A phenylalanine on a loop between two helices, flanked by glutamates, is the most distinctive residue of this site on an HD domain-containing protein from Acidobacteriota. The binder is a nanobody of 125 residues, numbered sequentially rather than by an antibody scheme. All structures and outcomes described here are computed predictions, untested by experiment.

The target sequence is: MALHHHGDVGEASYATVPHMVRIYSKLGVFDWHAFAIVACIELCRGERDNPPLPRWLEEDYSRAIHELAETGISQFLQLKDVEDVRAVLSILAIAKGARLHAKFLLEFTDDELLELESKL

The starting nanobody, the first parent sequence, is: QVQLQESGGGLVQAGGSLRLSCAASGRTLSTYNFGWFRKAPGKEREFVAAILGITGVTYYADSVKGRFAFSRDNAKNTVYLQMNSLKPEDTAVYYCVARFFGRGSIREAGAYDYWGQGTQVTVSS

Predicted starting complex, target first:
């Protein structure tokens, strides 16, 4: 998927989410970028100075996340790479409102999480 | 695209302090992972520190832990590396690095898409 490395999170980034999900749904194979980028955009959406989701986009954006979650569920047991598993789990967590868990699922590698765990 | 401009390098005596700054262009700071790598003559690039964009968690190389502190100022689109208790072995060109998002560990140089030009830090005995 070519929709990578946006310079910031804003209304343009939010508007790409339904488009990215639509493209991915036609792809027919697993694509980590679809899950990871959508998760990153959503998890940053309420942070700092990022603008709110425009009202005209709300339904399409929400539907796109739930559609991506359904696709992730259908592919989940075939995933072999932990990074792929984490990206899908992050989207599932987002779709069910488990936002803090989604951040941890998305952002930490195993080694980073083990290091964080050792400080508990 | 993100452009990174480092500043704050220079010559300092052992035991001294420097603060490196890295100004990021555009509206990129709030979601990006940022890091610092360093390159000394005859050595490979070495991870120094990183800050995760979403959670704000910081990581440090063992050689700098407790002496260096990574921070960010979103209002200025700038990240900082406060370097205290400097040693001659900290002498290197320091590079600010960033990624919007990507696979792999924030400790790996290959994980970062954007690199600054570098700023020289020289620690004299």
């Amino acid at each position: 998927m070519a929709l990578h490395h946006h310079g910031d999170v804003g209304e343009a980034s939010y508007a790409t989410v339904p488009h990215m999900v639509r493209i991915y749904s036609k792809l027919g194979v697993f694509d980590w970028h679809a899950f990871a980028i959508v998760a990153c955009i959503e998890l940053c959406r309420g942070e700092r100075d990022n603008p709110p989701l425009p009202r005209w986009l709300e339904e399409d954006y929400s539907r796109a996340i739930h559609e991506l979650a359904e696709t992730g569920i259908s592919q989940f047991l075939q995933l072999k790479d932990v990074e792929d598993v984490r990206a899908v789990l992050s989207i599932l967590a987002i779709a069910k409102g488990a936002r803090l868990h989604a951040k941890f699922l998305l952002e930490f590698t195993d080694d980073e999480l083990l290091e964080l765990e050792s400080k508990l | 695209q993100v452009q990174l401009q480092e500043s704050g390098g220079g010559l300092v005596q052992a035991g001294g302090s420097l603060r490196l700054s890295c100004a990021a262009s555009g509206r990129t700071l709030s979601t990006y992972n940022f890091g610092w790598f360093r390159k000394a003559p005859g050595k490979e690039r070495e991870f120094v520190a990183a800050i995760l964009g979403i959670t704000g968690v910081t990581y440090y190389a063992d050689s700098v832990k407790g002496r260096f502190a990574f921070s960010r100022d979103n209002a200025k689109n700038t990240v900082y590396l406060q370097m205290n208790s400097l040693k001659p072995e900290d002498t290197a060109v320091y590079y600010c690095v960033a990624r919007f998002f990507g696979r792999g560990s924030i400790r790996e140089a290959g994980a970062y898409d954007y690199w600054g030009q570098g700023t020289q830090v020289t620690v004299s005995s």

The nanobody's CDR2 loop lies against that phenylalanine, the target's Phe108, and its neighbour Glu107. CDR1 meets the target near Asp8 and Cys44, while CDR3 reaches from target Trp32 to Glu115. Every substitution is made in the nanobody, and each mutant is compared with the parent sequence, the best design up to that point.

Substituting Leu52 to Arg in CDR2 brings no predicted change in affinity. Leucine packs against target Glu107 and Phe108, whereas arginine gives up Phe108 for a salt bridge to Glu112 and a hydrogen bond to the Glu107 backbone. The exchange appears even, and leucine stays.

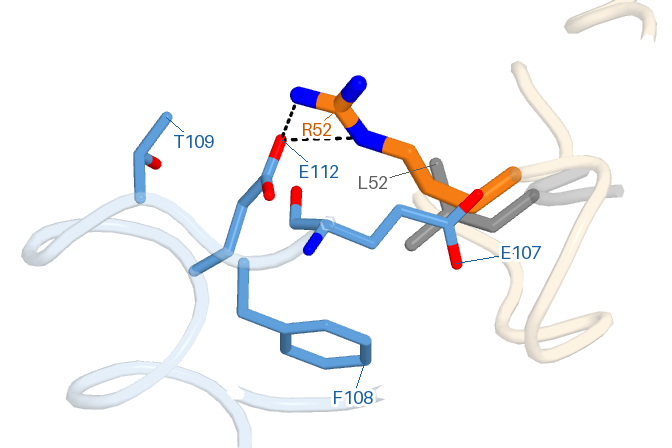
Leu52 to Arg beside target Glu107, Phe108 and Glu112, with the old side chain gray, the new one orange and target residues blue. These views use one predicted model apiece and draw its polar contacts as dashes; some don't hold up in repeat predictions, and the text doesn't count them.

In predicted binding, Ser30 to Gly in CDR1 is neither a gain nor a loss. Serine touches target Arg48 and hydrogen-bonds to Asn50, while glycine makes only a backbone bond to Arg48. The hydroxyl seems to contribute little, and the parent sequence stands.

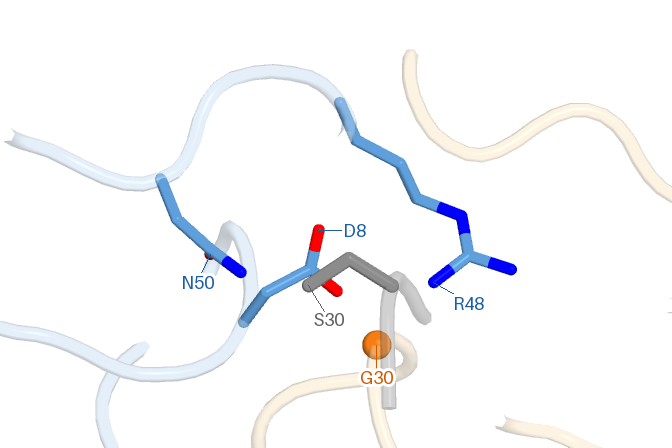
Ser30 to Gly near target Arg48 and Asn50.

Ser30 to Tyr is predicted to be affinity-enhancing. The ring replaces serine's hydrogen bond with packing against target Cys44, Glu47 and Asn50, probably covering surface that a small residue cannot reach. Elsewhere, nanobody Arg99 gains a salt bridge to target Glu112. This mutant becomes the parent sequence.

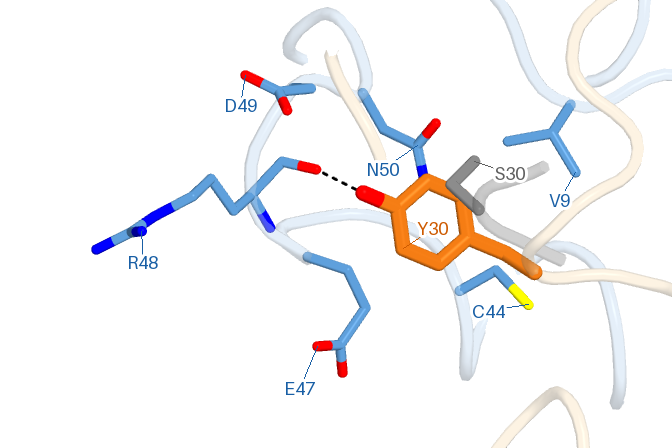
Ser30 to Tyr among target Cys44, Glu47 and Asn50.

For Tyr59 to Glu with Arg99 to Glu, the predicted outcome is a large loss of affinity. In the parent sequence, Tyr59 lies against target Glu112 and Glu115, and Arg99 pairs with Glu112. The mutant cannot be placed reliably, so its contacts are unknown. Repulsion from this acidic helix is a plausible cause, and the pair is discarded.

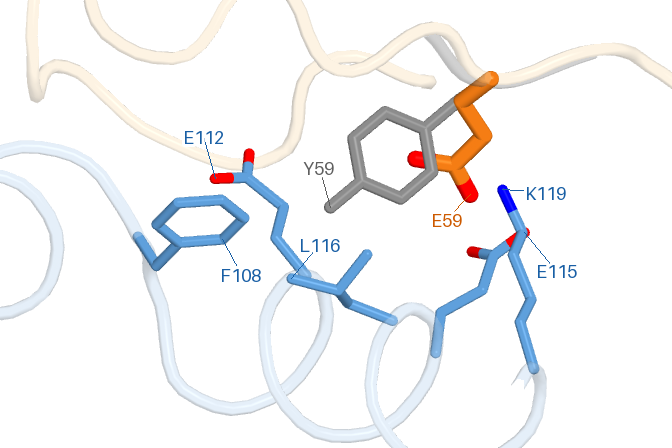
Tyr59 to Glu, laid onto the earlier pose, near target Glu112 and Glu115.

Phe101 to Met in CDR3 is modelled as binding about as well as the parent sequence. Both side chains touch target Cys40 and Leu106, with methionine trading Ala36 for Trp32. This nonpolar patch apparently does not require a ring, though phenylalanine is retained.

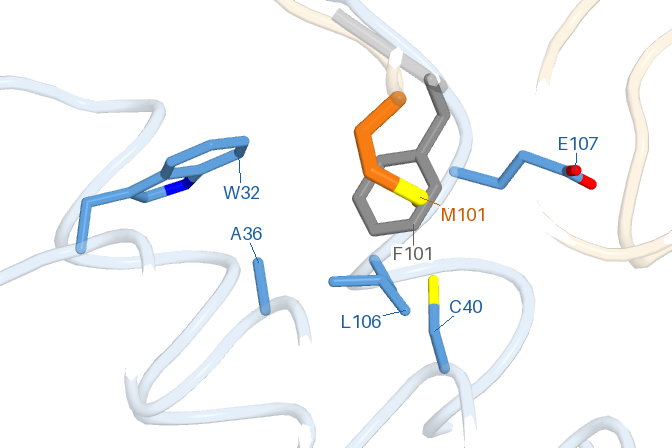
Phe101 to Met among target Trp32, Ala36, Cys40 and Leu106.

Ser105 to Asn is computed to be affinity-neutral. Serine has no consistent partner and asparagine only grazes target Asp111, so little is at stake and the substitution is dropped.

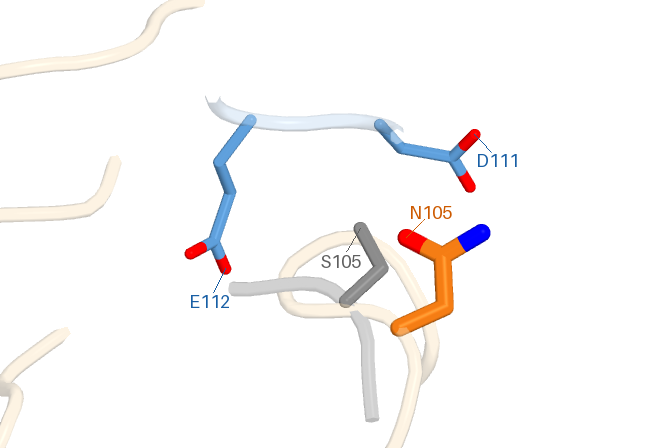
Ser105 to Asn near target Asp111 and Glu112.

Gly102 to Arg with Arg107 to Ile gives a predicted loss of affinity. Where glycine merely brushes target Thr109, arginine forms a salt bridge to Glu107. Isoleucine, however, forfeits the bridge to target Glu115 and finds no lasting replacement, and nanobody Phe101 leaves target Cys40. Either substitution could be responsible, and neither is kept.

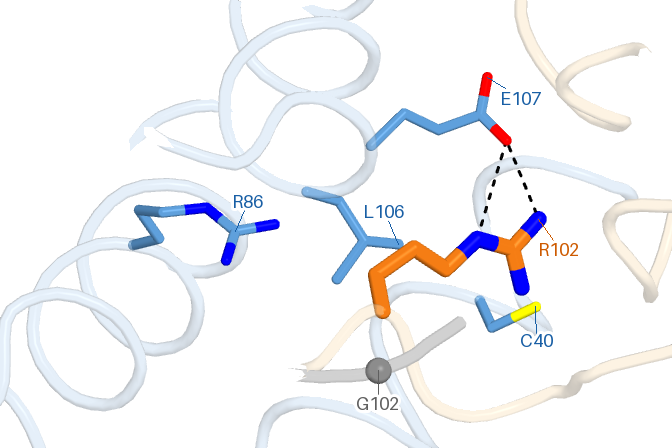
Gly102 to Arg near target Arg86, Leu106 and Glu107.

In predicted binding, Tyr59 to Phe with Arg107 to Phe is an improvement over the parent sequence. Phe59 loses a hydrogen bond to the target's Glu112 backbone but adds packing against Phe108 and Leu116. Nanobody Phe107 replaces the salt bridge to target Glu115 with contact across Asp111, Glu112 and Glu115. Acidic side chains have nonpolar stems, and covering them may be worth more than an exposed ion pair. Both substitutions are carried forward.

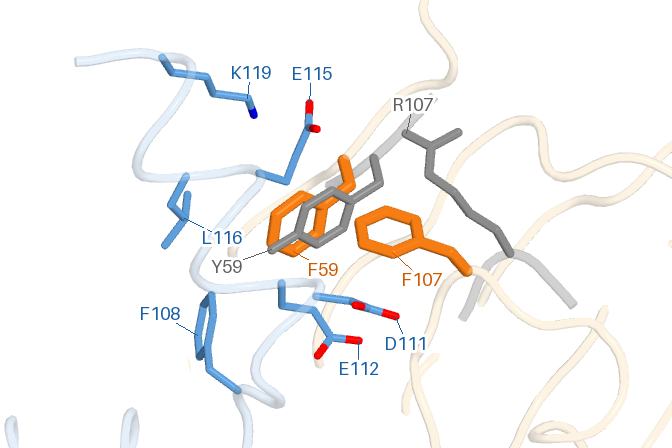
Tyr59 to Phe and Arg107 to Phe against target Phe108, Asp111, Glu112, Glu115 and Leu116.

Ile106 to Pro is predicted to be affinity-reducing. Both residues pack against target Glu112, but proline has no amide hydrogen and loses isoleucine's backbone hydrogen bond to it. That loss, perhaps with a stiffer CDR3, is the likely cost. Isoleucine remains.

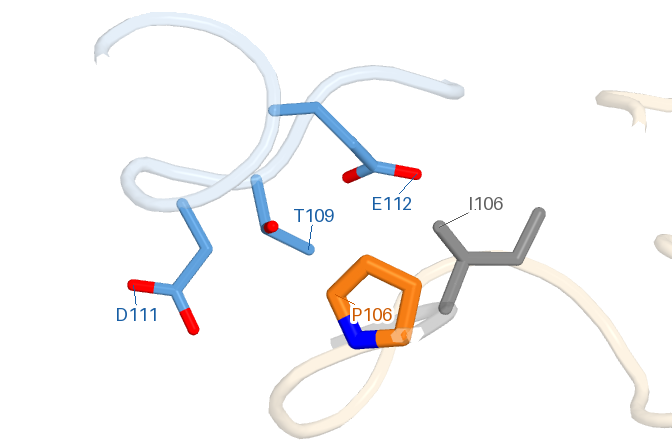
Ile106 to Pro beside target Asp111 and Glu112.

For Ile54 to Val with Phe107 to Arg, the predicted outcome is a loss of affinity. Valine keeps isoleucine's contacts with target Lys103 and Glu107 but no longer reaches Cys40. Arginine restores the Glu115 salt bridge in place of the ring's broader contact. Both reduce packing, so the cost cannot be assigned to one, and the mutant is set aside.

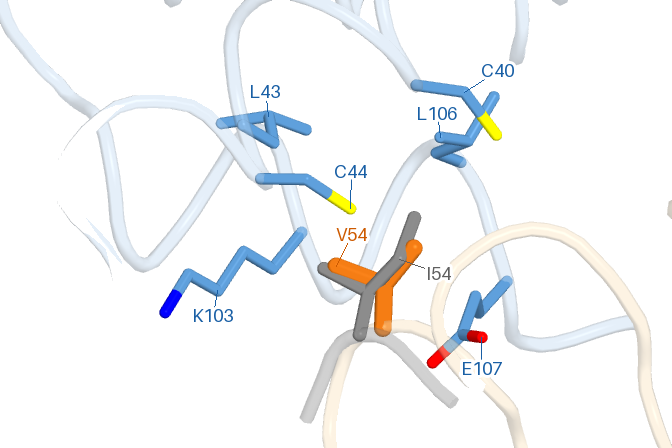
Ile54 to Val near target Cys40, Lys103 and Glu107.

Arg27 to Lys in CDR1 leaves modelled binding essentially level. Both residues rest on target Asp8, with arginine's salt bridge giving way to a hydrogen bond between backbones. The bridge seems dispensable, and the parent sequence is unchanged.

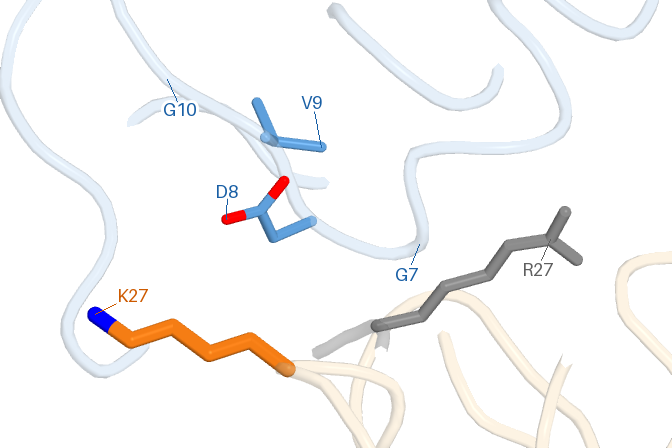
Arg27 to Lys beside target Gly7, Asp8 and Val9.

Gly26 to Val with Asn33 to Phe is computed to be affinity-reducing. Position 26 only skims target Asp8 in either form. Phenylalanine presses on target Glu107, which asparagine hardly reaches, while nanobody Phe101 loses contact with that glutamate. The contacts do not clearly explain the loss, and neither substitution is kept.

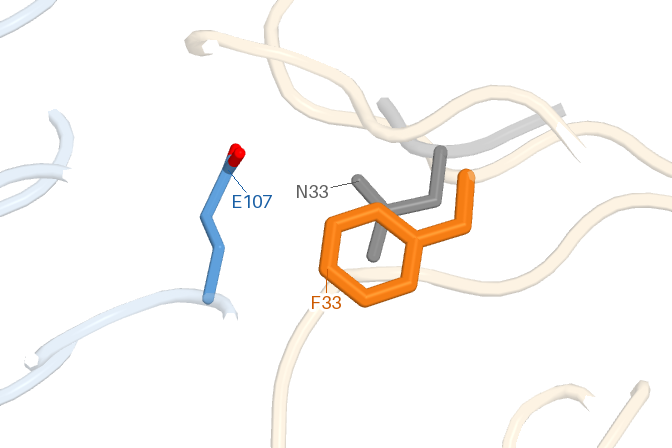
Asn33 to Phe beside target Glu107.

Gly53 to Arg in CDR2 yields a predicted gain of affinity. Glycine offers only a backbone hydrogen bond to target Glu107. Arginine keeps it, packs against Cys44 and forms salt bridges to both Asp8 and Glu47. The pose shifts, bringing nanobody Tyr30 onto target Val9, Cys40 and Ile41, although nanobody Ile106 loses its backbone bond. The paired charges and resettled ring probably both contribute, and this mutant becomes the parent sequence.

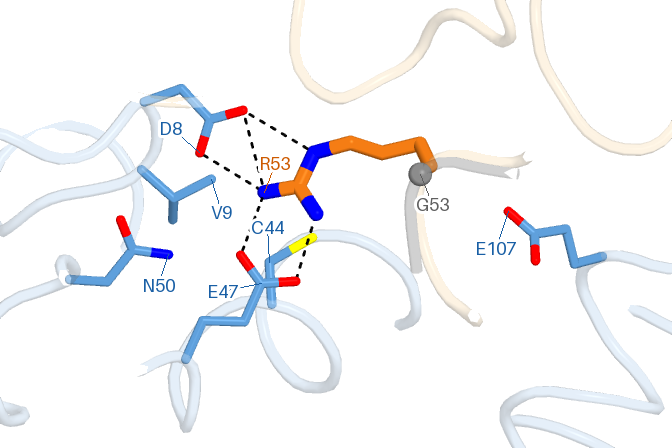
Gly53 to Arg among target Asp8, Cys44, Glu47 and Glu107.

In predicted binding, Gly102 to Arg with Phe107 to Tyr is a step backward. Glycine's backbone now bonds to target Arg86, and arginine exchanges this for packing on Trp32 and Glu83 and a salt bridge to Asp84. Tyrosine makes only faint contact with target Glu115, where phenylalanine covers both it and Asp111. The new bridge apparently fails to repay these losses, and the pair is dropped.

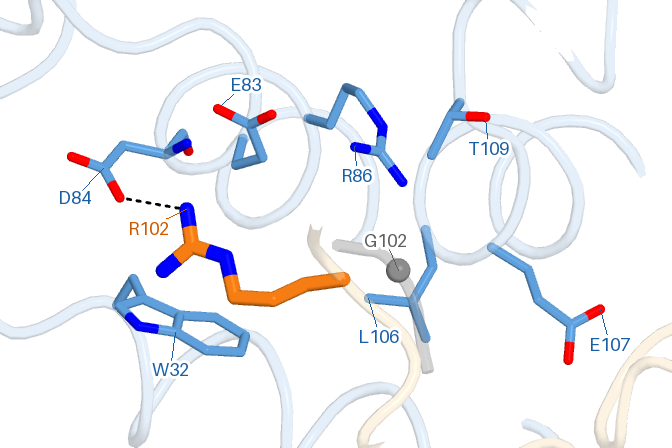
Gly102 to Arg near target Trp32, Glu83, Asp84 and Arg86.

Tyr30 to Arg with Gly102 to Arg is predicted to be strongly affinity-reducing. Arg30 abandons tyrosine's seat on target Asp8, Val9, Cys40 and Ile41 and touches only Asp49. Arg102 loses the bond to target Arg86 and scarcely reaches Trp32. The pose moves, and nanobody Arg53 parts from target Asp8. Losing the ring may explain much of this, but the effects are not separated. The parent sequence stands.

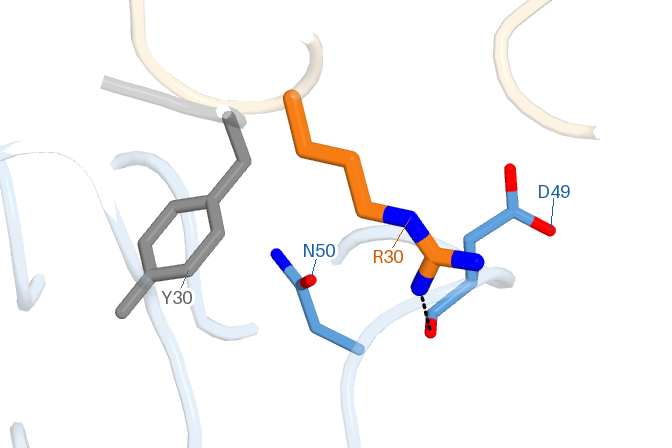
Tyr30 to Arg near target Asp49 and Asn50, with the old binder laid onto the new pose.

For Leu52 to Phe with Ile106 to Val, the predicted outcome is a gain of affinity. Phenylalanine keeps leucine's contacts with target Glu107 and Phe108 and extends to Glu112. Valine packs on Glu112 as isoleucine does and recovers the backbone hydrogen bond. Nanobody Thr58 and Phe59 also engage target Lys119, while contacts with Asp111 lapse. A closer fit around Glu112 may underlie the gain, and both substitutions are adopted.

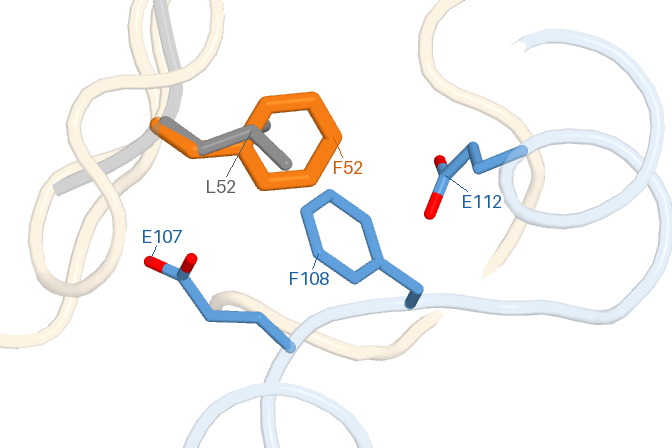
Leu52 to Phe against target Glu107, Phe108 and Glu112.

Ile54 to Thr with Ser105 to Asp is modelled as binding less well than the parent sequence. Threonine adds hydrogen bonds to target Lys103 and Glu107 but loses isoleucine's packing on Cys40 and Leu106. Aspartate, replacing a serine that hardly meets the target, bonds to Thr109 yet brings negative charge close to Asp111 and Glu112. Lost packing and repulsion may both matter, and the mutant is discarded.

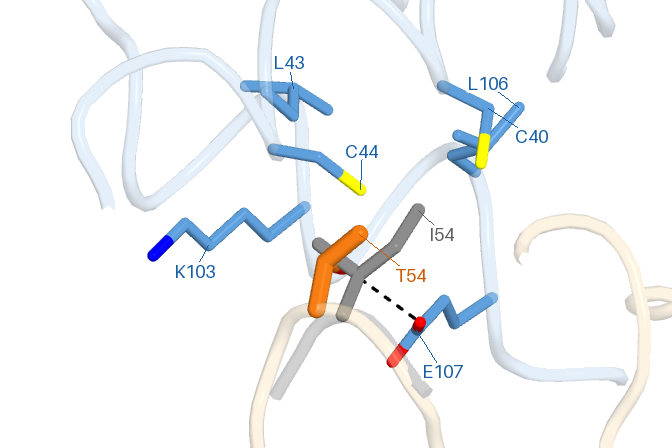
Ile54 to Thr among target Cys40, Leu43, Lys103, Leu106 and Glu107.

Phe59 to Trp with Phe101 to Val is predicted to be affinity-neutral. Tryptophan gains target Phe108 and loses Lys119, while valine keeps Leu106 but loses Ala36 and Cys40. The substitutions may each be tolerated or may offset one another, and neither is retained.

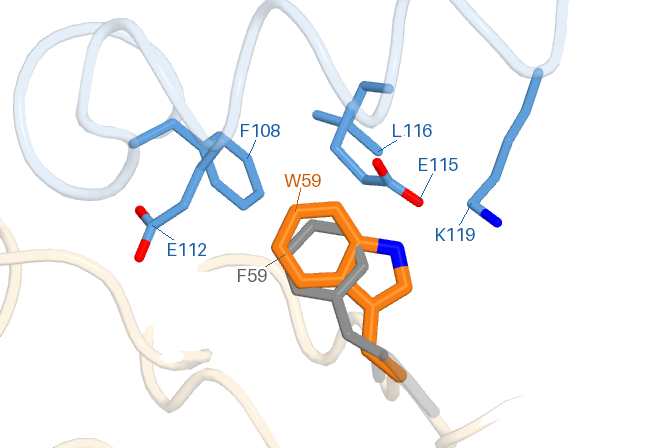
Phe59 to Trp along target Phe108, Glu112, Glu115, Leu116 and Lys119.

The best design overall combines Ser30 to Tyr, Leu52 to Phe, Gly53 to Arg, Tyr59 to Phe, Ile106 to Val and Arg107 to Phe. It is predicted to bind far better than the starting nanobody, with a confidently modelled interface.

Its sequence is: QVQLQESGGGLVQAGGSLRLSCAASGRTLYTYNFGWFRKAPGKEREFVAAIFRITGVTFYADSVKGRFAFSRDNAKNTVYLQMNSLKPEDTAVYYCVARFFGRGSVFEAGAYDYWGQGTQVTVSS

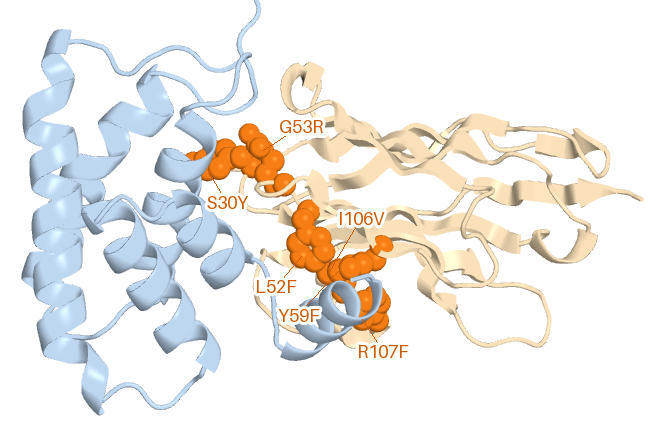
The whole final complex, with the target pale blue, the nanobody pale orange and side chains that differ from the start as orange spheres.

Against this target, the predictions favor broad packing with selectively placed positive charge. CDR2 carries much of the interface: nanobody residues 53 to 55 hydrogen-bond to target Glu107, Ile54 supplies nonpolar bulk against Cys40, Leu43 and Leu106, and Arg53 pairs with Asp8 and Glu47. Aromatic rings are favored at nanobody position 30, against target Val9, Cys40 and Ile41, and at positions 52, 59 and 107, over target Phe108 and the helix bearing Glu112 and Glu115. Nanobody Arg99 complements that helix's charge, position 101 suits a nonpolar side chain, and position 106 an aliphatic one with a free backbone amide.

The predictions disfavor proline at nanobody position 106. They also argue against acidic residues facing the Glu112 helix, smaller residues at 54 and arginine at 30 or 102, although these appear only in double mutants. An added salt bridge is no guarantee of better predicted affinity, particularly when it displaces existing packing.